The target was the ATP synthase epsilon chain from a Puniceicoccaceae bacterium.

Target sequence: MLKLEIISPFEKVLSTEAKQVILPTQMGEVGLLKGHVPLMTQLKLGVLKVFSSGGEVSYAIKGGYAQLVANTVSVLTDEARASSDINAADLQTEISALEKKLVDLESEAEASGTKEHASAHQQERIREALRFCQLQASLLNQR

Starting nanobody, numbered sequentially along its chain: DVQLVESGGGLVQPGGSLRLSCAASESYFSLFSMAWYRQGPGEQRELVAVIAPDGTTTYADSVKGRFTISRDNAKNMVYLLMSNLRPEDTAVYYCNRRYTDPWGQGTQVTVSS

Here is the predicted structure of the unmutated complex.
């Protein structure tokens, strides 16, 4: 059994034992089992899968890093959500707020008349948040 | 995995009508605002119309009163009914979720006498 910990800036999201962990790495999916050599890898926005005696559980993760040391998989991410914890109404509220922010930023950039959008980095952060919402929504459709 | 497929374009006379369709994958259509954009020859892509999940709509000033956006969440479809078409409406039309998906191929609308 592997030990799995998923950690965000504000909390330990999950601590459990697993037979297998499948990571969404920048290089593709990576499956981890007990006895796997140590590794450290970057994660992309994607689905982390945990296989245990109780079956498969999926987590939406917003990128980050993973390491495997001494049969402990540590996942450090800005945000993680178990598929069972995703609520359609809450997600729709978040999407609406993000879409409004993006519209407001686009309007401000047009009004400024600058060659380079002063808000370009903020717009990209909001698009990434919307992509994470899209990932979460895809897990709702699968359950 | 998410695909948006536009259809319904064609050649039409000024004053005519067309109905564009956008088919979305089933994965998460109903949670997002959907939009139609257009890009004329040598122009930047511009927002035409938006429809929110609750059916609330907004339109660019250039099409207000002539175009109607609608959606069918059960079928994962978005529509753009275009009436009283003008030569200036000639463009490739695209549907999208506010720049969060890759752009599709679009559907060509040509308004010419």
């Amino acid at each position: 059994m592997l030990k799995l910990e998923i950690i965000s800036p504000f909390e330990k999201v999950l601590s459990t034992e697993a037979k297998q962990v499948i990571l969404p790495t920048q290089m593709g999916e990576v499956g981890l089992l007990k006895g796997h050599v140590p590794l450290m890898t970057q994660l992309k926005l994607g689905v982390l899968k945990v296989f245990s005696s109780g079956g498969e559980v999926s987590y939406a993760i917003k990128g980050g890093y993973a390491q495997l040391v001494a049969n402990t998989v540590s996942v450090l991410t800005d945000e993680a959500r178990a598929s069972s914890d995703i609520n359609a109404a809450d997600l729709q509220t978040e999407i609406s707020a993000l879409e409004k922010k993006l519209v407001d930023l686009e309007s401000e950039a047009e009004a400024s008349g600058t060659k380079e959008h002063a808000s370009a980095h903020q717009q990209e952060r909001i698009r990434e948040a919307l992509r994470f919402c899209q990932l979460q929504a895809s897990l709702l459709n699968q359950r | 995995d998410v695909q948006l497929v536009e259809s319904g374009g064609g050649l039409v006379q000024p004053g005519g009508s067309l109905r564009l369709s956008c088919a979305a994958s089933e994965s998460y259509f109903s949670l997002f605002s959907m939009a139609w954009y257009r890009q004329g020859p040598g122009e930047q892509r511009e927002l035409v119309a938006v429809i929110a999940p609750d059916g609330t709509t907004t339109y660019a000033d250039s099409v207000k009163g002539r175009f109607t956006i609608s959606r069918d969440n059960a079928k994962n479809m978005v529509y753009l009914l275009m009436s009283n078409l003008r030569p200036e409406d000639t463009a490739v039309y695209y549907c999208n979720r506010r720049y969060t998906d890759p752009w599709g191929q679009g559907t060509q609308v040509t308004v010419s006498s």

The structures and binding effects described here were all computed, and only experiments could confirm them.

The first trial made the change Y99F in the binder's CDR3 loop, and the design ranked higher. The tyrosine had rested against target R127. The phenylalanine lay against target E99, L102, V103, E106 and L130, while its backbone hydrogen-bonded to R127. Without a hydroxyl to accommodate, the ring may have settled more easily among the leucines and valine. Binder R98 lost its salt bridge to target E106, and binder F32 its contact with target C133, but these costs were apparently outweighed. This design became the baseline.

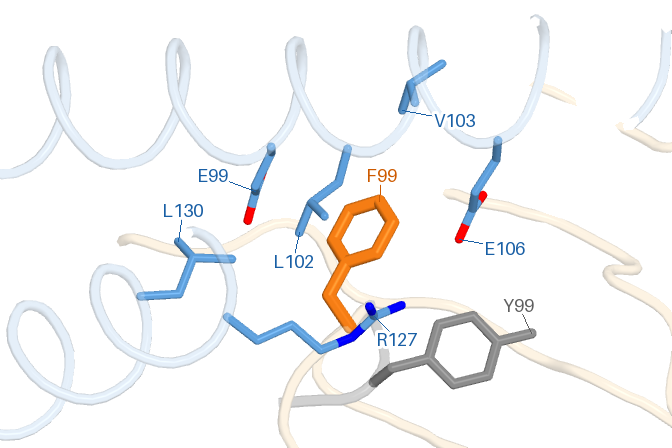
Y99F is shown with the old side chain in gray, the new one in orange, and target E99, L102, V103, E106, R127 and L130 in blue. Each close-up shows one of several predicted models, with close polar atoms joined by dashes; some don't hold up in repeat predictions, and the text doesn't count them.

Trial 2 changed the residue next door, R98N, and gave a poorer predicted binder. The arginine had only grazed target V103, whereas the asparagine hydrogen-bonded to target E99 and touched L130. However, binder F99 lost contact with target E99 and V103, so the new interactions may have come at the ring's expense. The baseline kept R98.

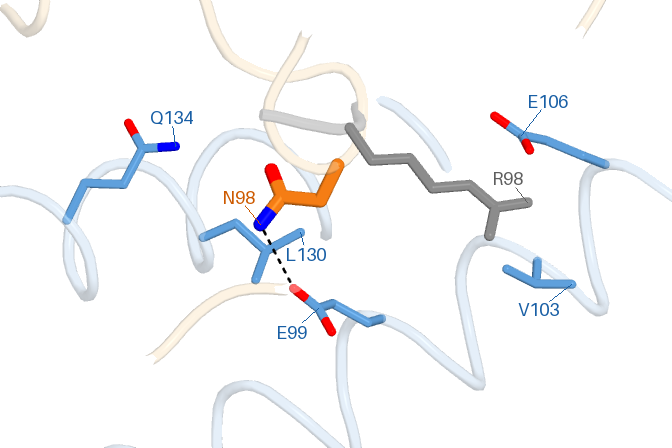
R98N is shown with target E99, V103, E106, L130 and Q134.

With S27P/L31A/R98D, trial 3 ranked far lower. In the baseline, binder S27 hydrogen-bonded to target N141, and binder L31 nestled against target L91, Q92 and I95. The variant could not be placed reliably on the target, so its contacts were unknown. Trimming the leucine or bringing an aspartate near the target's glutamates could each have hurt, as could stiffening CDR1 with proline.

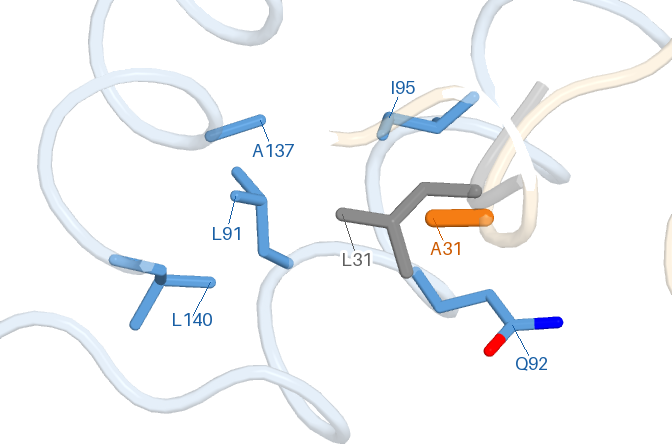
L31A is laid onto the earlier design's pose, beside target L91, Q92 and I95.

Trial 4, L31P/S33R/F99L, produced a much poorer predicted binder, again without a dependable binding position. It replaced the leucine beside target I95, the serine hydrogen-bonded to target E99, and the ring among target L102, V103 and L130. Disturbing so much of the interface together was plausibly too costly, though no single change could be blamed.

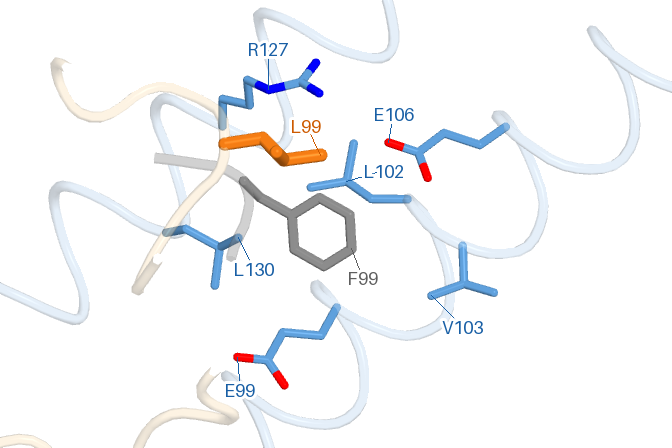
F99L is overlaid on the earlier design's pose, near target L102, V103, R127 and L130.

S27Y/F32L/S33M followed in trial 5 and ranked far below the baseline. The serines had made hydrogen bonds to target N141 and E99, and binder F32 had leaned on target I95 and Q134. No trustworthy arrangement emerged for the variant. Methionine has no hydroxyl to offer a glutamate, and leucine lacks a ring's broad face, so either change may have contributed.

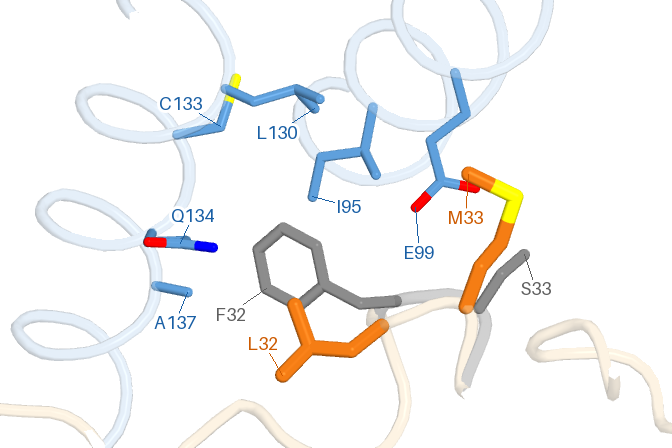
S33M and F32L are laid onto the earlier design's pose, with target I95, E99, C133 and Q134.

Trial 6 combined T56S/F99Y, and the design ranked lower. Binder position 56, in CDR2, made no lasting contact as either threonine or serine. The restored tyrosine kept only target L130 from the phenylalanine's partners, and binder T100 lost its hydrogen bond to target Q134. Together with the first trial, this suggested that tyrosine sat less well than phenylalanine in the loop as it then stood.

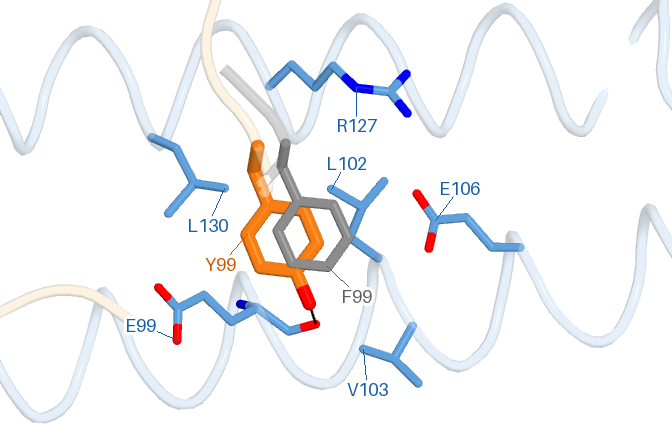
F99Y appears among target E99, L102, V103, E106, R127 and L130.

In trial 7, Y28S/S33R made a poorer predicted binder. Binder Y28 had covered target Q134, A137 and S138, while the small serine merely brushed A137 and N141. Binder R33 exchanged the serine's hydrogen bonds to target E99 for a salt bridge. Elsewhere, binder R98 regained its salt bridge to target E106, and the backbone of binder S27 bonded to target N141. These polar gains apparently did not repay the loss of the ring and the serine's bonds.

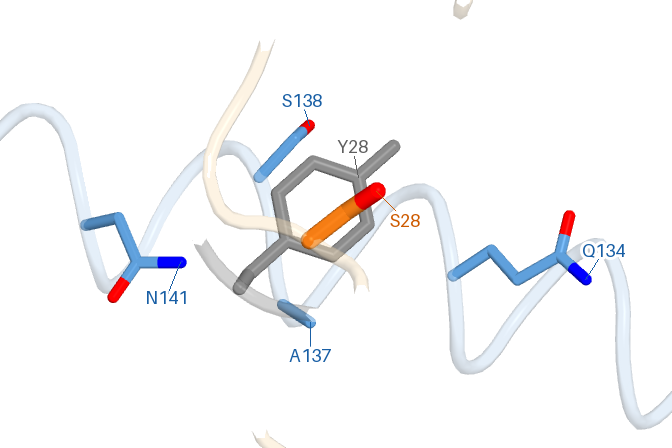
Y28S is shown beside target Q134, A137, S138 and N141.

The single change D101N, in trial 8, left the ranking about the same. Both side chains only skimmed target Q134, so the charge there seemed to matter little. Binder Y28 gained contact with target N141, while binder T100 lost its hydrogen bond to target Q134. The change was not kept.

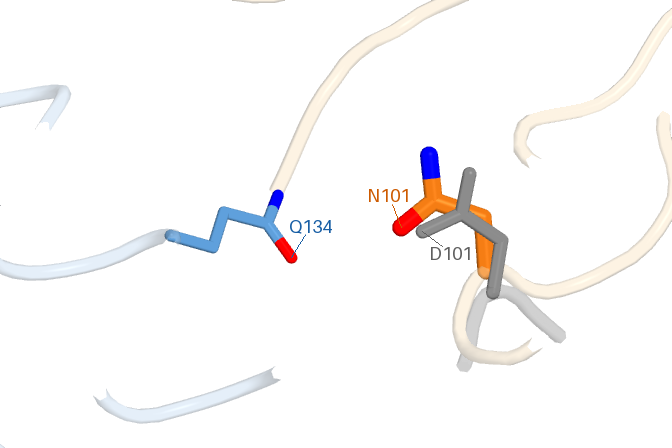
D101N is shown with target Q134.

Trial 9 paired A52P/D101E and yielded a better predicted binder. Binder position 52 had no persistent contact before or after, and E101 gave up the aspartate's faint touch on target Q134. Binder Y28 gained contact with target N141, but that had also happened in trial 8 without benefit. Proline may have steadied CDR2, yet the contacts did not explain the result. Both changes entered the baseline.

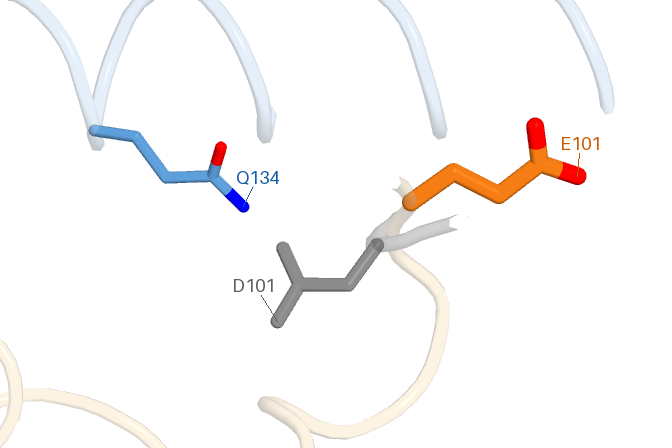
D101E is shown with target Q134.

Trial 10 introduced S30G/F99Y/T100L, and the design ranked higher. Binder T100 had hydrogen-bonded to target Q134, whereas leucine lay along target L130, R131 and Q134, whose side chains all offer some nonpolar surface. This time the tyrosine kept the phenylalanine's contacts and added hydrogen bonds to target E106 and the backbone of V103. Binder position 30 still had no stable partner, and binder L31 lost touch with target L91 and I95.

Why did tyrosine behave so differently from trial 6? The neighboring leucine may have helped seat the ring, although G30 or the changes from trial 9 could also have altered the fit. All three new changes were carried into the baseline.

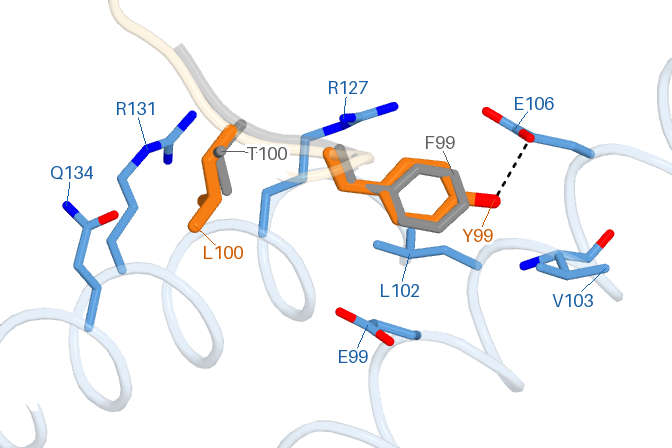
F99Y and T100L are shown with target E99, L102, V103, E106, R127, R131 and Q134.

L100F, in trial 11, ranked about level with the baseline. The phenylalanine met the same target residues as the leucine, L130, R131 and Q134, while binder Y99 lost contact with target E99. This patch seemed to accept either hydrophobic side chain without rewarding extra bulk, and L100 stayed.

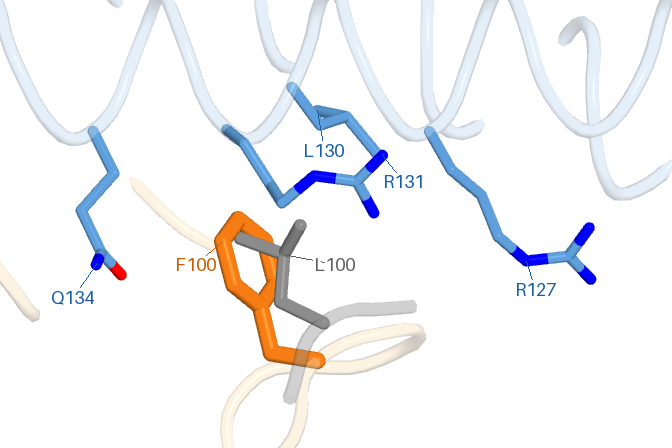
L100F appears beside target R127, L130, R131 and Q134.

After P52D/T58N in trial 12, predicted binding was essentially unchanged. Neither CDR2 position held a steady contact with the target before or after, which probably explained the tolerance. The result also weakened the idea that proline itself was needed at position 52. The baseline remained as it was.

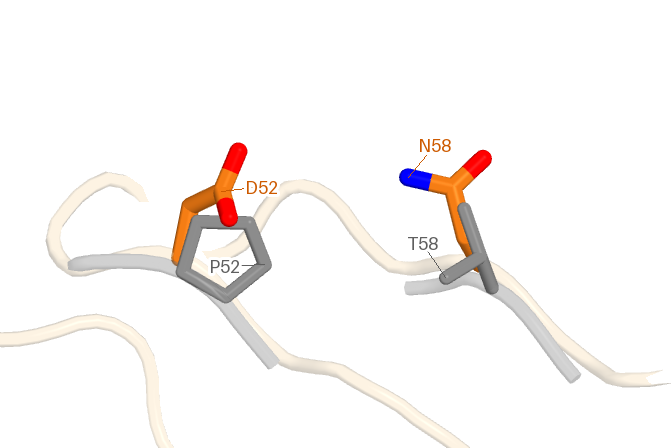
P52D and T58N are shown, with no target residue close enough to draw.

Trial 13, Y28F/F32W/S33D, ranked far lower. The ring at binder position 28 shifted from target Q134, A137 and S138 to L140 and N141. Binder W32 kept the contacts with target I95 and Q134 and added C133. Binder D33 lost the serine's hydrogen bonds and put a negative charge beside target E99. That repulsion was a likely cause, though it was not tested separately.

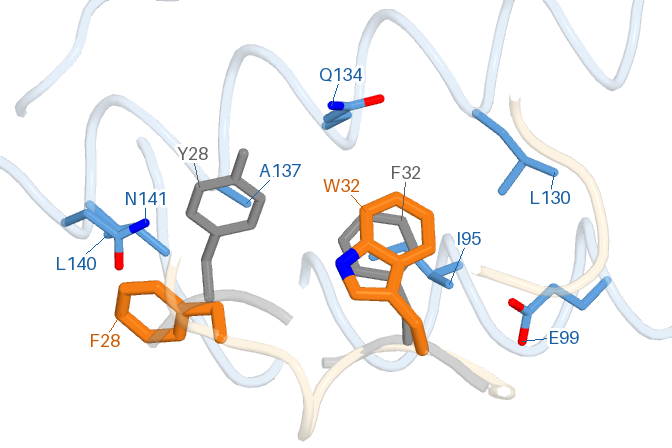
F32W and Y28F are shown with target I95, Q134, A137, L140 and N141.

L31M/S33H/L100D gave a much poorer predicted binder in trial 14. In the baseline, binder L31 touched target Q92, binder S33 bonded to target E99, and binder L100 covered the patch around target L130. The variant's placement was too uncertain to read contacts from. A charge on that patch and a bulky ring in place of the serine were both plausible liabilities.

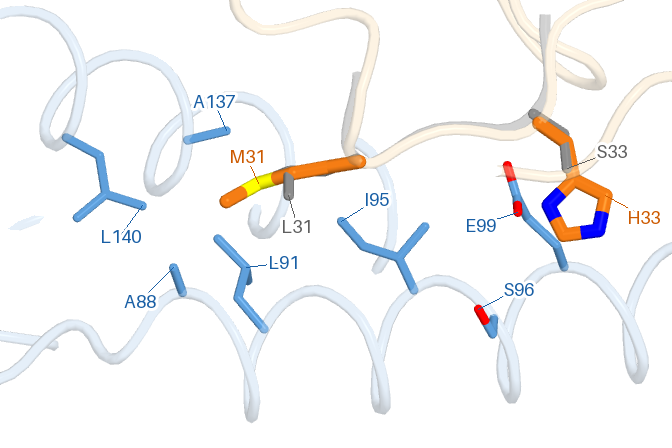
L31M and S33H are shown with target A88, L91, I95, S96 and E99.

In trial 15, Y99R alone sent the design far lower in the ranking. The tyrosine's packing and hydrogen bonds disappeared, and the arginine sat near the like charge of target R127. Binder L100 also slid from target R131 and Q134 toward R127. Both charge repulsion and loss of the ring could have played a part.

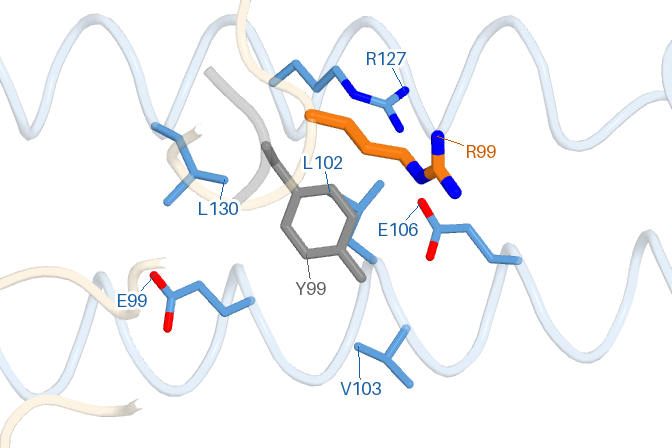
Y99R appears among target E99, L102, V103, E106, R127 and L130.

Trial 16 put in the opposite charge, Y99E, and this too was a far poorer predicted binder. The glutamate formed a salt bridge with target R127 but reproduced none of the tyrosine's packing. Binder L100 shifted as before, and binder E26 lost its hydrogen bond to target N141. Even a restored salt bridge between binder R98 and target E106 did not compensate. Since both charges fared badly, the missing ring was the likelier common cause.

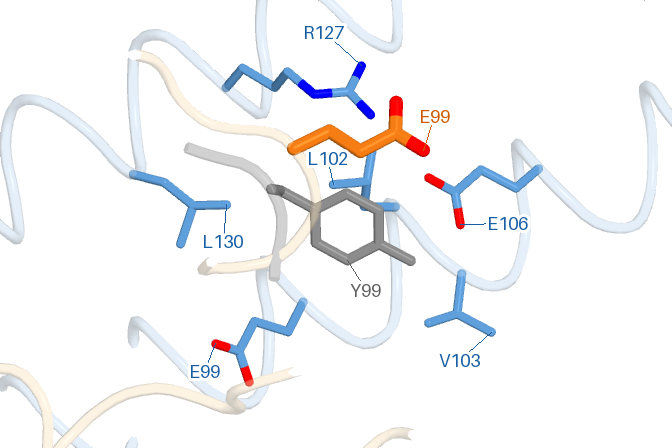
Y99E is shown with target E99, L102, V103, E106, R127 and L130.

With F32Y/Y99T, trial 17 ranked far below the baseline, and no reliable bound structure was obtained. Threonine was probably too short to span the surface from target L102 to L130 that the tyrosine had filled. The added hydroxyl at binder position 32, where phenylalanine had met target I95 and Q134, may also have mattered.

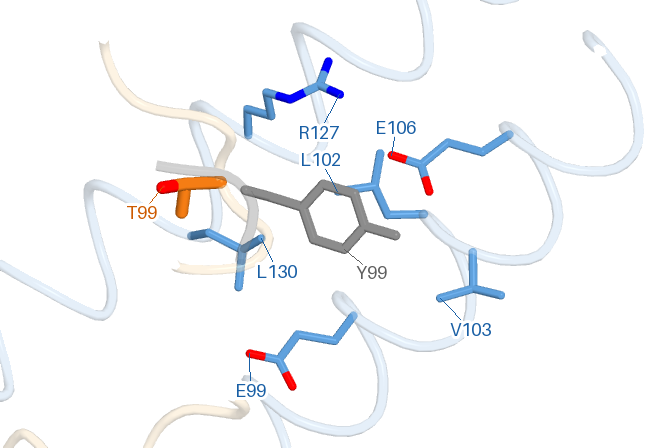
Y99T is shown beside target E99, L102, V103, E106, R127 and L130.

The best design overall was the baseline from trial 10, which ranked far higher than the start and had a confidently predicted interface. It carried S30G/A52P/T100L/D101E, with position 99 back at its original tyrosine.

Final sequence: DVQLVESGGGLVQPGGSLRLSCAASESYFGLFSMAWYRQGPGEQRELVAVIPPDGTTTYADSVKGRFTISRDNAKNMVYLLMSNLRPEDTAVYYCNRRYLEPWGQGTQVTVSS

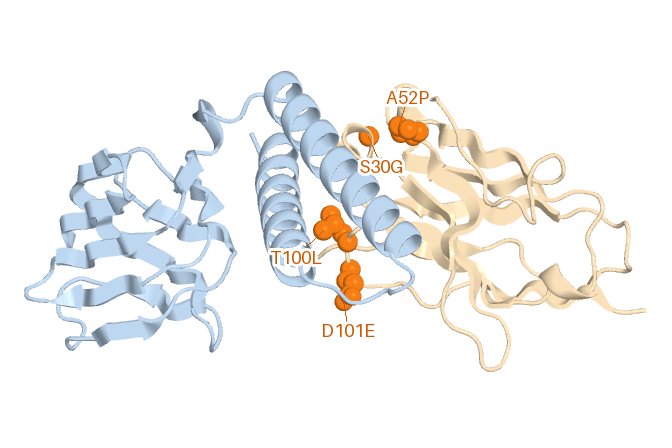
The whole final complex is shown with the target in pale blue, the binder in pale orange, and side chains that differ from the start as orange spheres.

So what did this target want from a binder? Above all, the predictions favored an aromatic ring at binder position 99, lying against the helical surface formed by target L102, V103 and L130. Phenylalanine suited the early design, while tyrosine, with its hydrogen bonds to target E106 and V103, suited the later one. Beside it, they favored leucine or phenylalanine at position 100, against target L130, R131 and Q134.

In CDR1, the higher-ranked designs kept rings at binder Y28 and F32, facing target A137 and I95 respectively, and a small hydrogen-bonding serine at position 33 for target E99. Binder E26 and S27 added polar contacts with target N141, as did binder R97 with target Q134, while binder positions 52, 58 and 101 tolerated substitution. The predictions argued against either charge at position 99 and against asparagine at 98. Less directly, because those changes came in groups, they disfavored shrinking Y28, an acid at 100, and acidic or bulky residues at 33. New salt bridges did not rescue predicted binding in any design that had given up a well-seated ring.